Designing a minibinder against the putative methyltransferase YcgJ

The target is YcgJ, a putative methyltransferase from a Spirochaetaceae bacterium, and the sequence used may be one domain of the protein. Its site is a surface of helices, strands and loops that mixes hydrophobic side chains with polar groups.

Target sequence: MELGPGPGYVGLELTKKISVTSLTGCEISPAMLSIAQKNASDYNFPAQYVVGSCMEMPFENESFDTVISNGSLHEWENPLEAFQEIHRVLRHGGRFCITDLRRDVNPLKKALVYYVTRPKEMRRGLLTSLNAAYTVSEIIELLRHSDLRNAIVTRNFFGLCIAGEK

Starting binder, 64 residues in three helices: NLPDQFHYVFFVIFFINIYIESDDDDDEEMEEEILKMLKDLGVDNPELAVKIIRDMKKARKKSQ

Here is the predicted structure of the unmutated complex.
Amino acid sequence: MELGPGPGYVGLELTKKISVTSLTGCEISPAMLSIAQKNASDYNFPAQYVVGSCMEMPFENESFDTVISNGSLHEWENPLEAFQEIHRVLRHGGRFCITDLRRDVNPLKKALVYYVTRPKEMRRGLLTSLNAAYTVSEIIELLRHSDLRNAIVTRNFFGLCIAGEK
Amino acid sequence: NLPDQFHYVFFVIFFINIYIESDDDDDEEMEEEILKMLKDLGVDNPELAVKIIRDMKKARKKSQ
Repeated sequence: MELGPGPGYVGLELTKKISVTSLTGCEISPAMLSIAQKNASDYNFPAQYVVGSCMEMPFENESFDTVISNGSLHEWENPLEAFQEIHRVLRHGGRFCITDLRRDVNPLKKALVYYVTRPKEMRRGLLTSLNAAYTVSEIIELLRHSDLRNAIVTRNFFGLCIAGEK
Repeated sequence: NLPDQFHYVFFVIFFINIYIESDDDDDEEMEEEILKMLKDLGVDNPELAVKIIRDMKKARKKSQ
């Protein structure tokens, strides 16, 4: 399952790289779901996208083998509730990987992210997202209060990764 | 339209991140894909941007 897929590119690109039997996306925006469904058709992959909140997902307990998210964590109103829901919908032995930008990226990396952001009108929005993003230390502290507290949190080049197993 | 473009920018950043973190020998194929994405975005000098990204990957490997 993919949380906050937007237009669905991350999940759909993963279906090209690994053997995936099904892909379900959970997205709050109906407009983005329409775009994601169109993109899934262009990829020739039978993805299912549903409207829902990551803090109250419209799925039963233990429904998924894997949960992924990219670029959404900084937008979650209550990340603790989202972590609990991720734990709930994963089967035992299920895995998760949550990625986002991190706020403490160095100035040269910020400059590259800024430069590749086009059209230029989107640069303020990208900087807003970067400034709203968590640090690794902040995520470790949030996770300590959740059922995902044993997750491994790592820095990557532009961001962070929260990875683990139920 | 702008929200779709914004999400595409996040995807491009995600892909660049995978490239830099990768230890694979398929650098040339991934670099060509990055160049295509940067051109699609309308970056002013996408070839220079790919060179900078490649240099950052080399610097990261050296610091390991």

All structures and changes in binding described here are computed, and none has been checked by experiment. Every substitution is in the binder. Each trial is made from and compared with the baseline, the best design so far, which is initially the starting binder.

Problem 1. What happens with L2V and I20E in the first helix, plus L41M in the second?

Solution. The variant is a poorer predicted binder, and the baseline stays. In the baseline, Leu2 rests against target Met122, Ile20 against target Phe157 and Phe158, and Leu41 against target Arg118. The variant has no reliable modelled placement, so its contacts are unknown. A charge beside two phenylalanines could be costly, but the three substitutions cannot be separated.

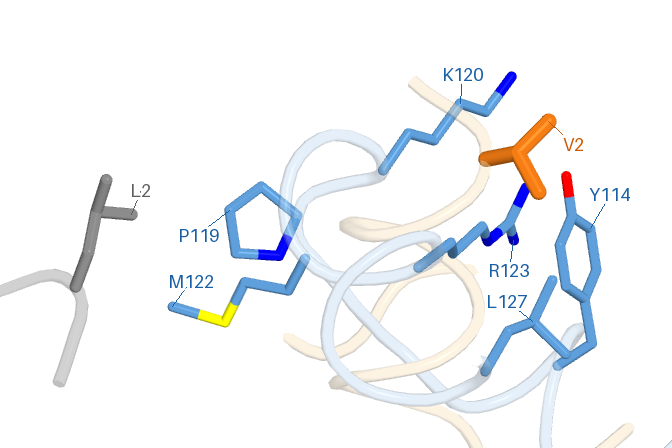
L2V near target Pro119 and Met122, with the variant laid onto the earlier pose; in close-ups the old side chain is gray, the new one orange and the target's residues blue. The close-ups each come from a single predicted structure, whose polar contacts are dashed; some don't hold up in repeat predictions, and the text doesn't count them.

Problem 2. How do L41W in the second helix, N45H in the following loop and I53T in the third helix fare together?

Solution. They are predicted to impair binding and are dropped. Originally, Leu41 meets target Arg118, the backbone of Asn45 hydrogen-bonds to target Tyr115, and Ile53 touches target Leu112. No dependable complex emerges afterwards. Added bulk at 41 or lost hydrophobic surface at 53 might be responsible.

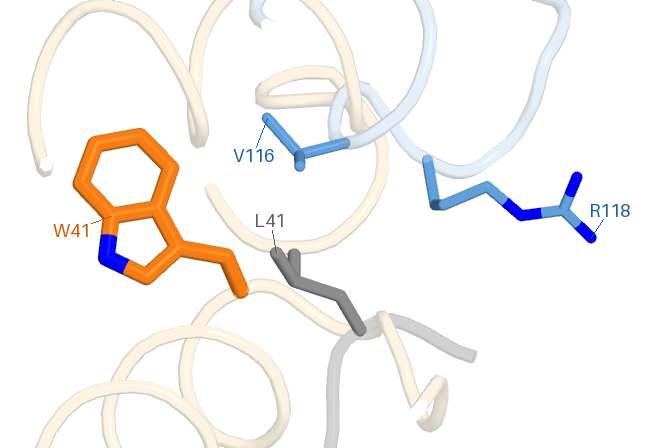
L41W beside target Val116 and Arg118, with the variant laid onto the earlier pose.

Problem 3. What follows from F10I, I13T and E21H, all in the first helix?

Solution. Predicted affinity falls, so the baseline stands. Its Phe10 sits among target Gly71, His74, Leu101 and Leu126, Ile13 meets target Phe158, and Glu21 hydrogen-bonds to the backbone of target Phe157. The variant's position is uncertain, but smaller side chains at 10 and 13 plausibly leave hydrophobic space unfilled.

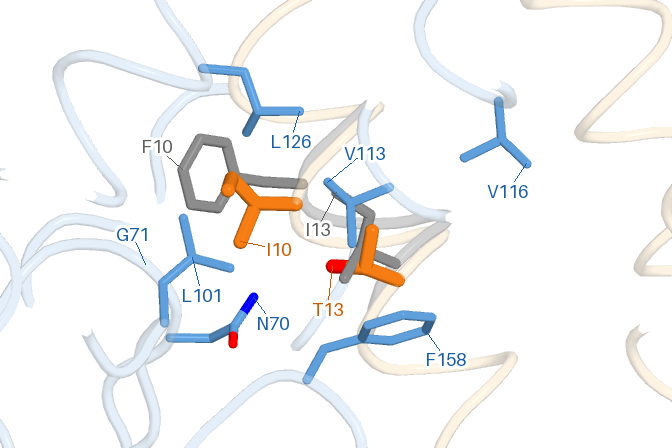
F10I and I13T among target Gly71, Leu101, Leu126 and Phe158.

Problem 4. What do D4E and F6L do near the start of the first helix?

Solution. They give a better predicted binder, which becomes the baseline. Glu4 keeps the aspartate's contact with target Ile35, and Leu6 touches target Met122, Gly125 and Leu126, as phenylalanine did. Binder Glu33 also comes close to the like-charged target Glu13. These contacts do not explain the gain, though glutamate and leucine both generally suit helices.

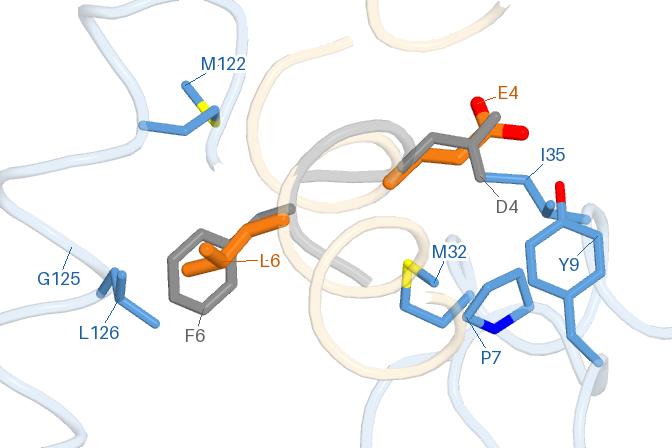
F6L and D4E with target Ile35, Met122, Gly125 and Leu126.

Problem 5. What is the effect of N1K at the amino terminus with Y8L and F11W in the first helix?

Solution. Predicted affinity falls sharply, and the set is discarded. Asn1 only grazes target Ile35, whereas Tyr8 lies against target Tyr9 and Phe11 against target Tyr9, Val10 and Glu13. The variant cannot be placed with confidence. Altering both aromatic residues on this patch is a likelier cause than changing the terminus.

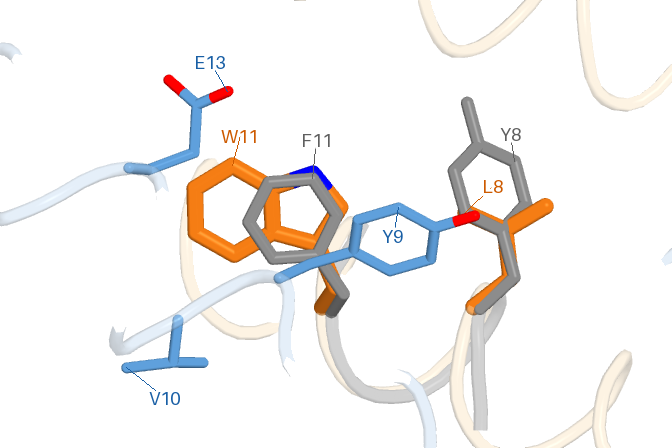
F11W and Y8L beside target Tyr9, Val10 and Glu13.

Problem 6. How does Y8M behave alone in the first helix?

Solution. It is predicted to be harmful and is not kept. Met8 still touches target Tyr9, and predicted affinity drops even though binder Glu33 moves away from target Glu13. A flat aromatic ring probably suits the target's tyrosine better than a flexible chain does, which would also fit the result with leucine.

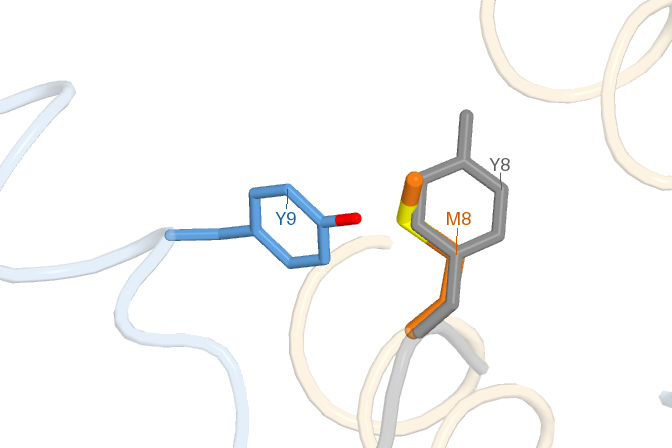
Y8M next to target Tyr9.

Problem 7. What comes of V9W in the first helix and D44Y in the loop after the second?

Solution. The pair is predicted to impair binding, leaving the baseline in place. Val9 fits against target Thr117, and Asp44 forms a salt bridge with target Arg118. No trustworthy arrangement is found for the variant. Tryptophan may be too large for the valine's space, and tyrosine cannot supply the aspartate's charge.

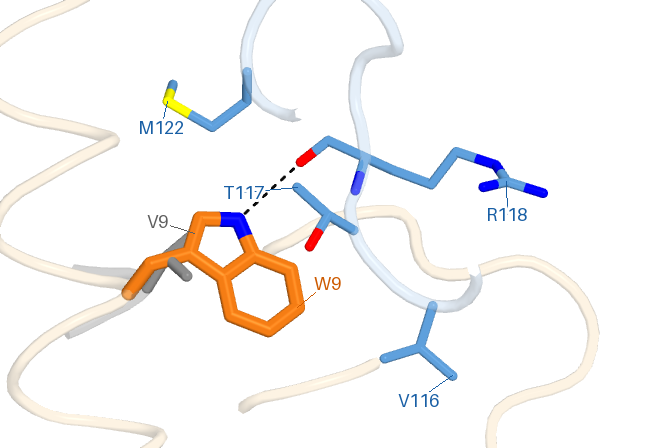
V9W near target Val116, Thr117, Arg118 and Met122.

Problem 8. How does the binder respond to H7G in the first helix and L41W in the second?

Solution. It becomes a poorer predicted binder, and neither substitution is retained. His7 covers target Gly6, Pro7 and Met32, while Leu41 only brushes target Val116, Arg118 and Pro119. How the variant would sit is unresolved. Glycine removes a side chain and tends to loosen helices, but L41W has now appeared in two unfavorable sets and may contribute.

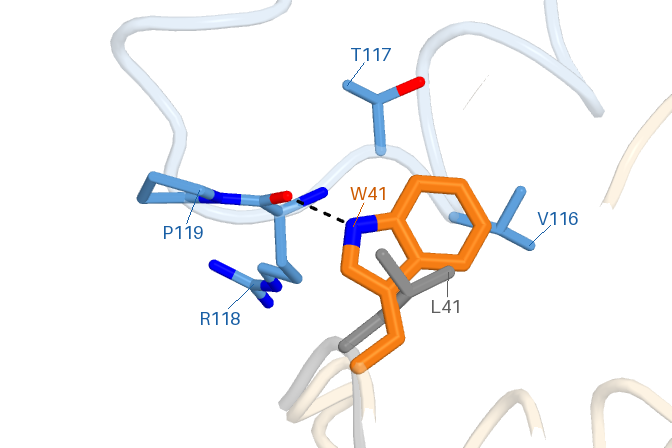
L41W alongside target Val116, Thr117, Arg118 and Pro119.

Problem 9. What does R60H do near the end of the third helix?

Solution. Predicted affinity rises, and R60H joins the baseline. Arg60 hardly reaches target Phe157, whereas His60 settles against it. Binder Met56 also gains contact with target Leu108. The compact histidine ring seems a better partner for this phenylalanine than a long, mobile, charged side chain.

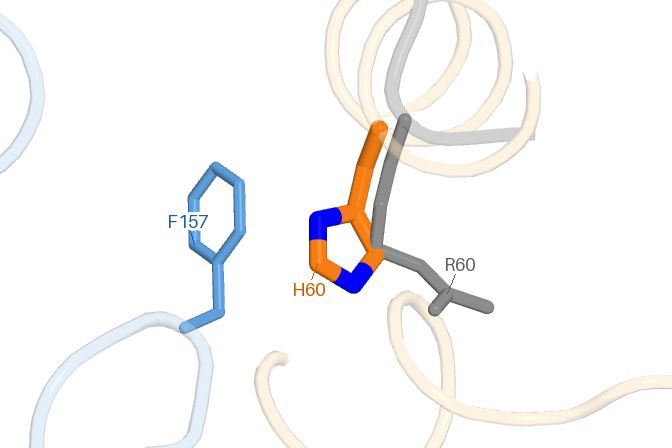
R60H beside target Phe157.

Problem 10. What results from I13L in the first helix with N45L in the loop?

Solution. The variant is a much poorer predicted binder and is set aside. Ile13 lies against target Val113 and Phe158, and the backbone of Asn45 bonds to target Tyr115. The new complex is too uncertain to read. Leucine's different branching may fit badly at 13, or a hydrophobic residue at 45 may disturb the loop.

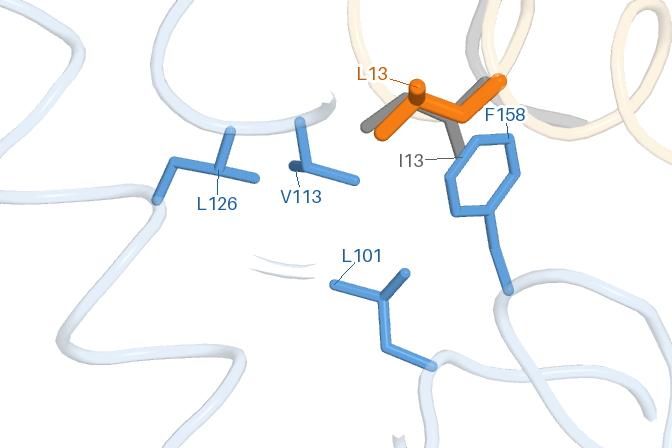
I13L among target Leu101, Val113, Leu126 and Phe158.

Problem 11. What about I16M in the first helix with N45D in the loop?

Solution. Together they are predicted to be helpful, and both are carried forward. Met16 keeps the contact with target Phe158, and Asp45 keeps the backbone bond to target Tyr115. Binder Leu2 shifts from target Met122 to Glu75, while binder Pro3 takes up the Met122 contact. With the substituted positions holding the same partners, the source of the gain is unclear.

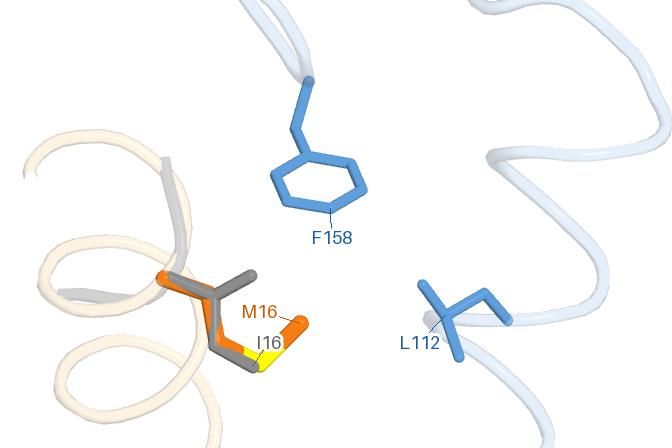
I16M with target Leu112 and Phe158.

Problem 12. How do F15K in the first helix and V43T in the loop affect the design?

Solution. They are predicted to be harmless but no real help, so the baseline is unchanged. Phe15 has no lasting target partner, and Lys15 only skims target Glu13. Val43 touches target Tyr115 and Val116, whereas Thr43 loses Tyr115 but hydrogen-bonds to the Val116 backbone. Binder Asp44 regains its salt bridge with target Arg118, and binder Leu6 loses target Met122. Gains and losses may cancel.

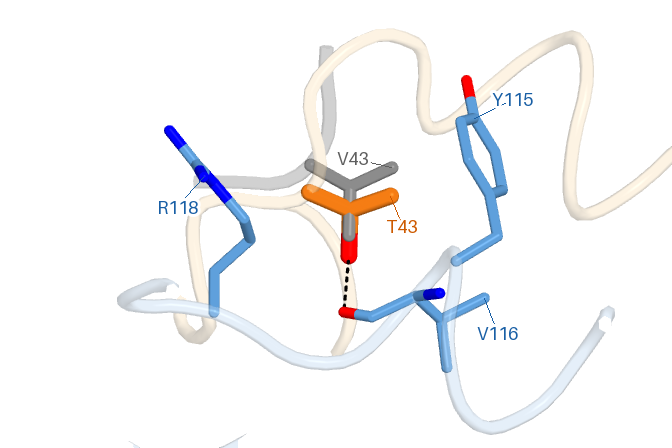
V43T beside target Tyr115, Val116 and Arg118.

Problem 13. What happens when the first helix takes H7W and M16I?

Solution. Predicted affinity stays about level, and the baseline remains. Trp7 keeps the histidine's contacts with target Gly6 and Pro7, exchanging Met32 for Gly71 and Ser72. Ile16 meets target Phe158 just as methionine does. Position 7 appears to have room for a larger ring, with no evident reward in this pairing.

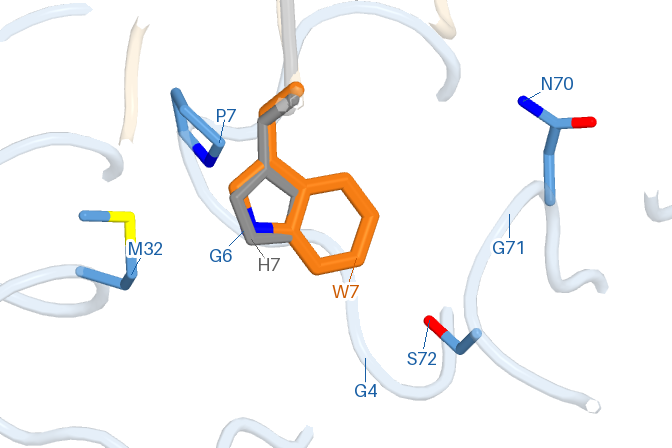
H7W near target Gly6, Pro7, Met32, Gly71 and Ser72.

Problem 14. What is the outcome of F10Y and E21N in the first helix?

Solution. The pair is predicted to be harmful and is dropped. Like Phe10, Tyr10 touches target His74 and Leu101, and it adds hydrogen bonds to target Asn70, His74 and Ser129. Asn21, however, loses the glutamate's contact with target Asn156 and its bond to the Phe157 backbone. That loss, or the cost of burying a hydroxyl at 10, may outweigh the new bonds.

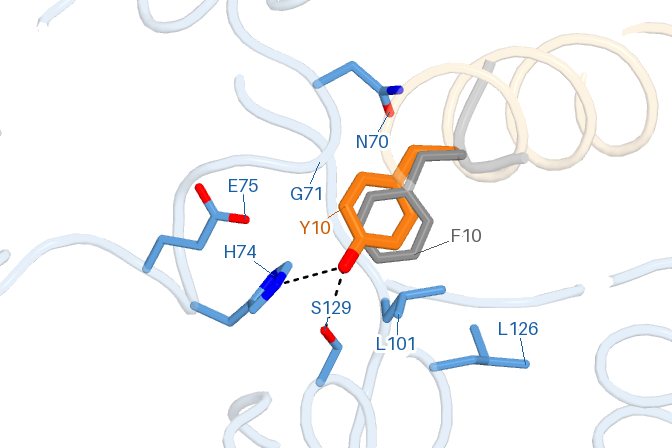
F10Y among target Asn70, His74, Leu101 and Ser129.

Problem 15. How do N17E in the first helix, V43T in the loop and I53L in the third helix work together?

Solution. They are predicted to improve binding and form the new baseline. Asn17 hydrogen-bonds to target Asn156 and the backbone of Phe157 and Phe158. Glu17 gives up the Asn156 bond but extends the backbone bonding to Gly159, as suits a carboxylate facing a loop's amide groups.

Thr43 bonds to the backbone of target Val116, this time keeping Tyr115. Leu53 rests against target Leu112 and Phe158, where isoleucine scarcely reached Leu112. Elsewhere, binder His7 gains a bond to target Glu75, and binder Ile20 loses target Phe158. Any of the three substitutions could contribute.

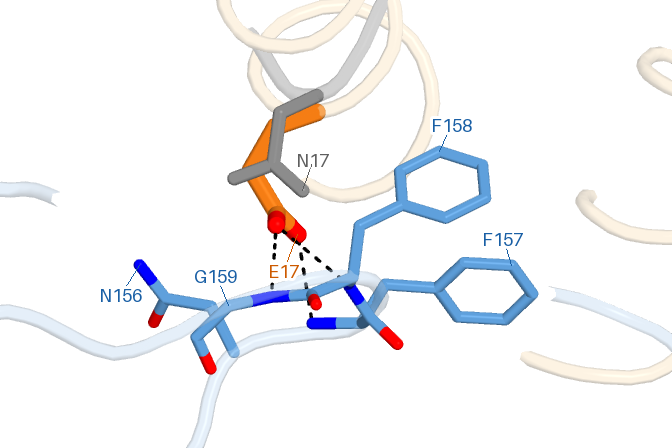
N17E with target Asn156, Phe157, Phe158 and Gly159.

Problem 16. What does E17I do alone in the first helix?

Solution. Predicted affinity falls steeply, so Glu17 stays. Ile17 still touches target Asn156 and Phe158, but the bonds to the backbone of Phe157, Phe158 and Gly159 vanish. Binder Glu21 picks up a bond to Phe157 without making good the loss. The target's loop apparently needs a hydrogen-bonding partner here, which both asparagine and glutamate can provide.

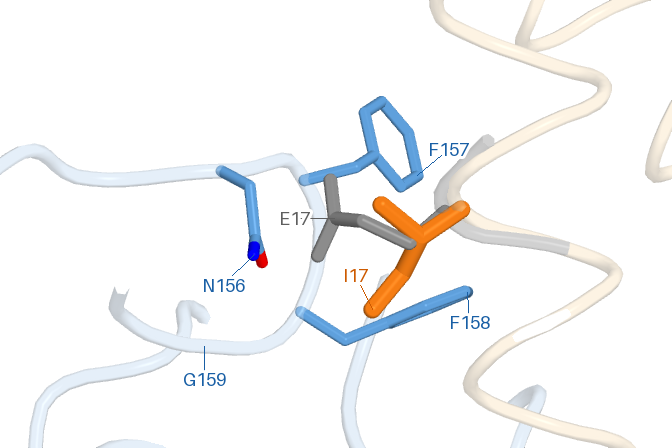
E17I with target Asn156, Phe157, Phe158 and Gly159.

Problem 17. What follows from Q5F and F10R in the first helix?

Solution. They are predicted to impair binding severely and are rejected. Phe5 touches target Met122, as Gln5 does. Arg10 forms a salt bridge with target Glu75 and bonds to Ser129 and the Gly71 backbone, but loses the phenylalanine's fit against target His74 and Leu101. Binder His7 also loses its bond to Glu75. Polar contacts seem a poor exchange for the ring, although Q5F may share the blame.

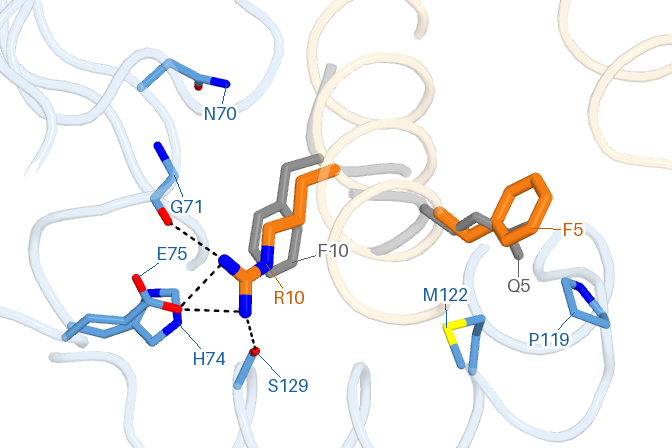
F10R and Q5F with target Gly71, His74, Glu75, Met122 and Ser129.

Problem 18. How do F14L in the first helix and T43D in the loop fare?

Solution. The variant is a poorer predicted binder, and the baseline holds. Leu14 keeps the phenylalanine's contacts with target Val10 and Asn70 and adds Thr99. Asp43 makes only glancing contact and loses the threonine's bond to target Val116, while binder Asp45 and Ala49 let go of target Tyr115. The loosened loop is a plausible cause, though F14L is not tested separately.

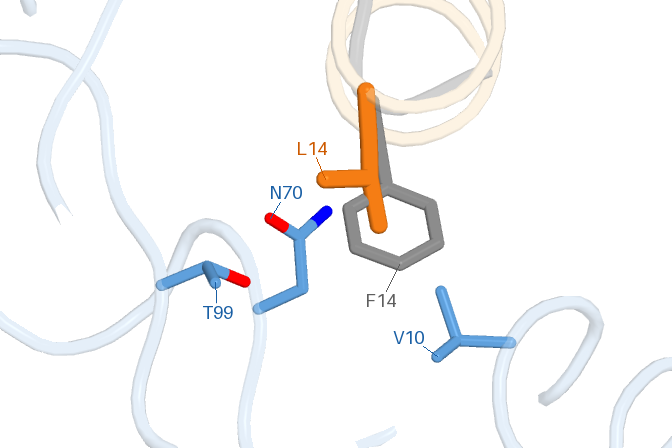
F14L near target Val10, Asn70 and Thr99.

The best design overall is the baseline from trial 15, carrying D4E, F6L, I16M, N17E, V43T, N45D, I53L and R60H. It is a far better predicted binder than the start, and its interface is modelled with confidence.

Final sequence: NLPEQLHYVFFVIFFMEIYIESDDDDDEEMEEEILKMLKDLGTDDPELAVKILRDMKKAHKKSQ

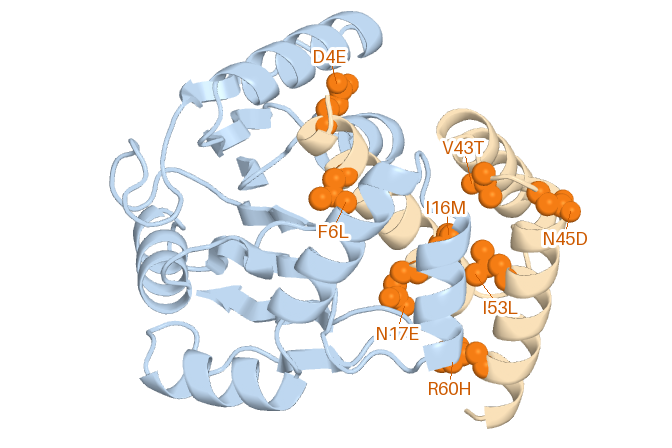
The whole final complex, with the target pale blue, the binder pale orange and the side chains that differ from the start as orange spheres.

The predictions favor a largely hydrophobic face on the binder's first helix: Leu6 against target Met122 and Leu126, Phe10 against target His74 and Leu101, Ile13 against target Leu101, Val113 and Phe158, and aromatic Tyr8 and Phe11 around target Tyr9. Position 17 needs a hydrogen-bond acceptor, glutamate in the best design, for the target backbone from Phe157 to Gly159.

In the binder's loop, the predictions favor small polar residues, with Thr43 and Asp45 bonding to target Val116 and Tyr115, and Asp44 pairing with target Arg118. Binder Met16, Ile20, Leu53, Met56 and His60 supply hydrophobic or ring surfaces around target Leu112, Phe157 and Phe158.

The clearest things to avoid, each predicted to be harmful alone, are isoleucine at 17 and methionine in place of the ring at 8. Combined substitutions also caution against replacing Phe10 or Ile13, putting tryptophan at 9, 11 or 41, and placing aspartate at 43. Extra hydrogen bonds do not guarantee higher predicted affinity, particularly when they come at the expense of a hydrophobic fit.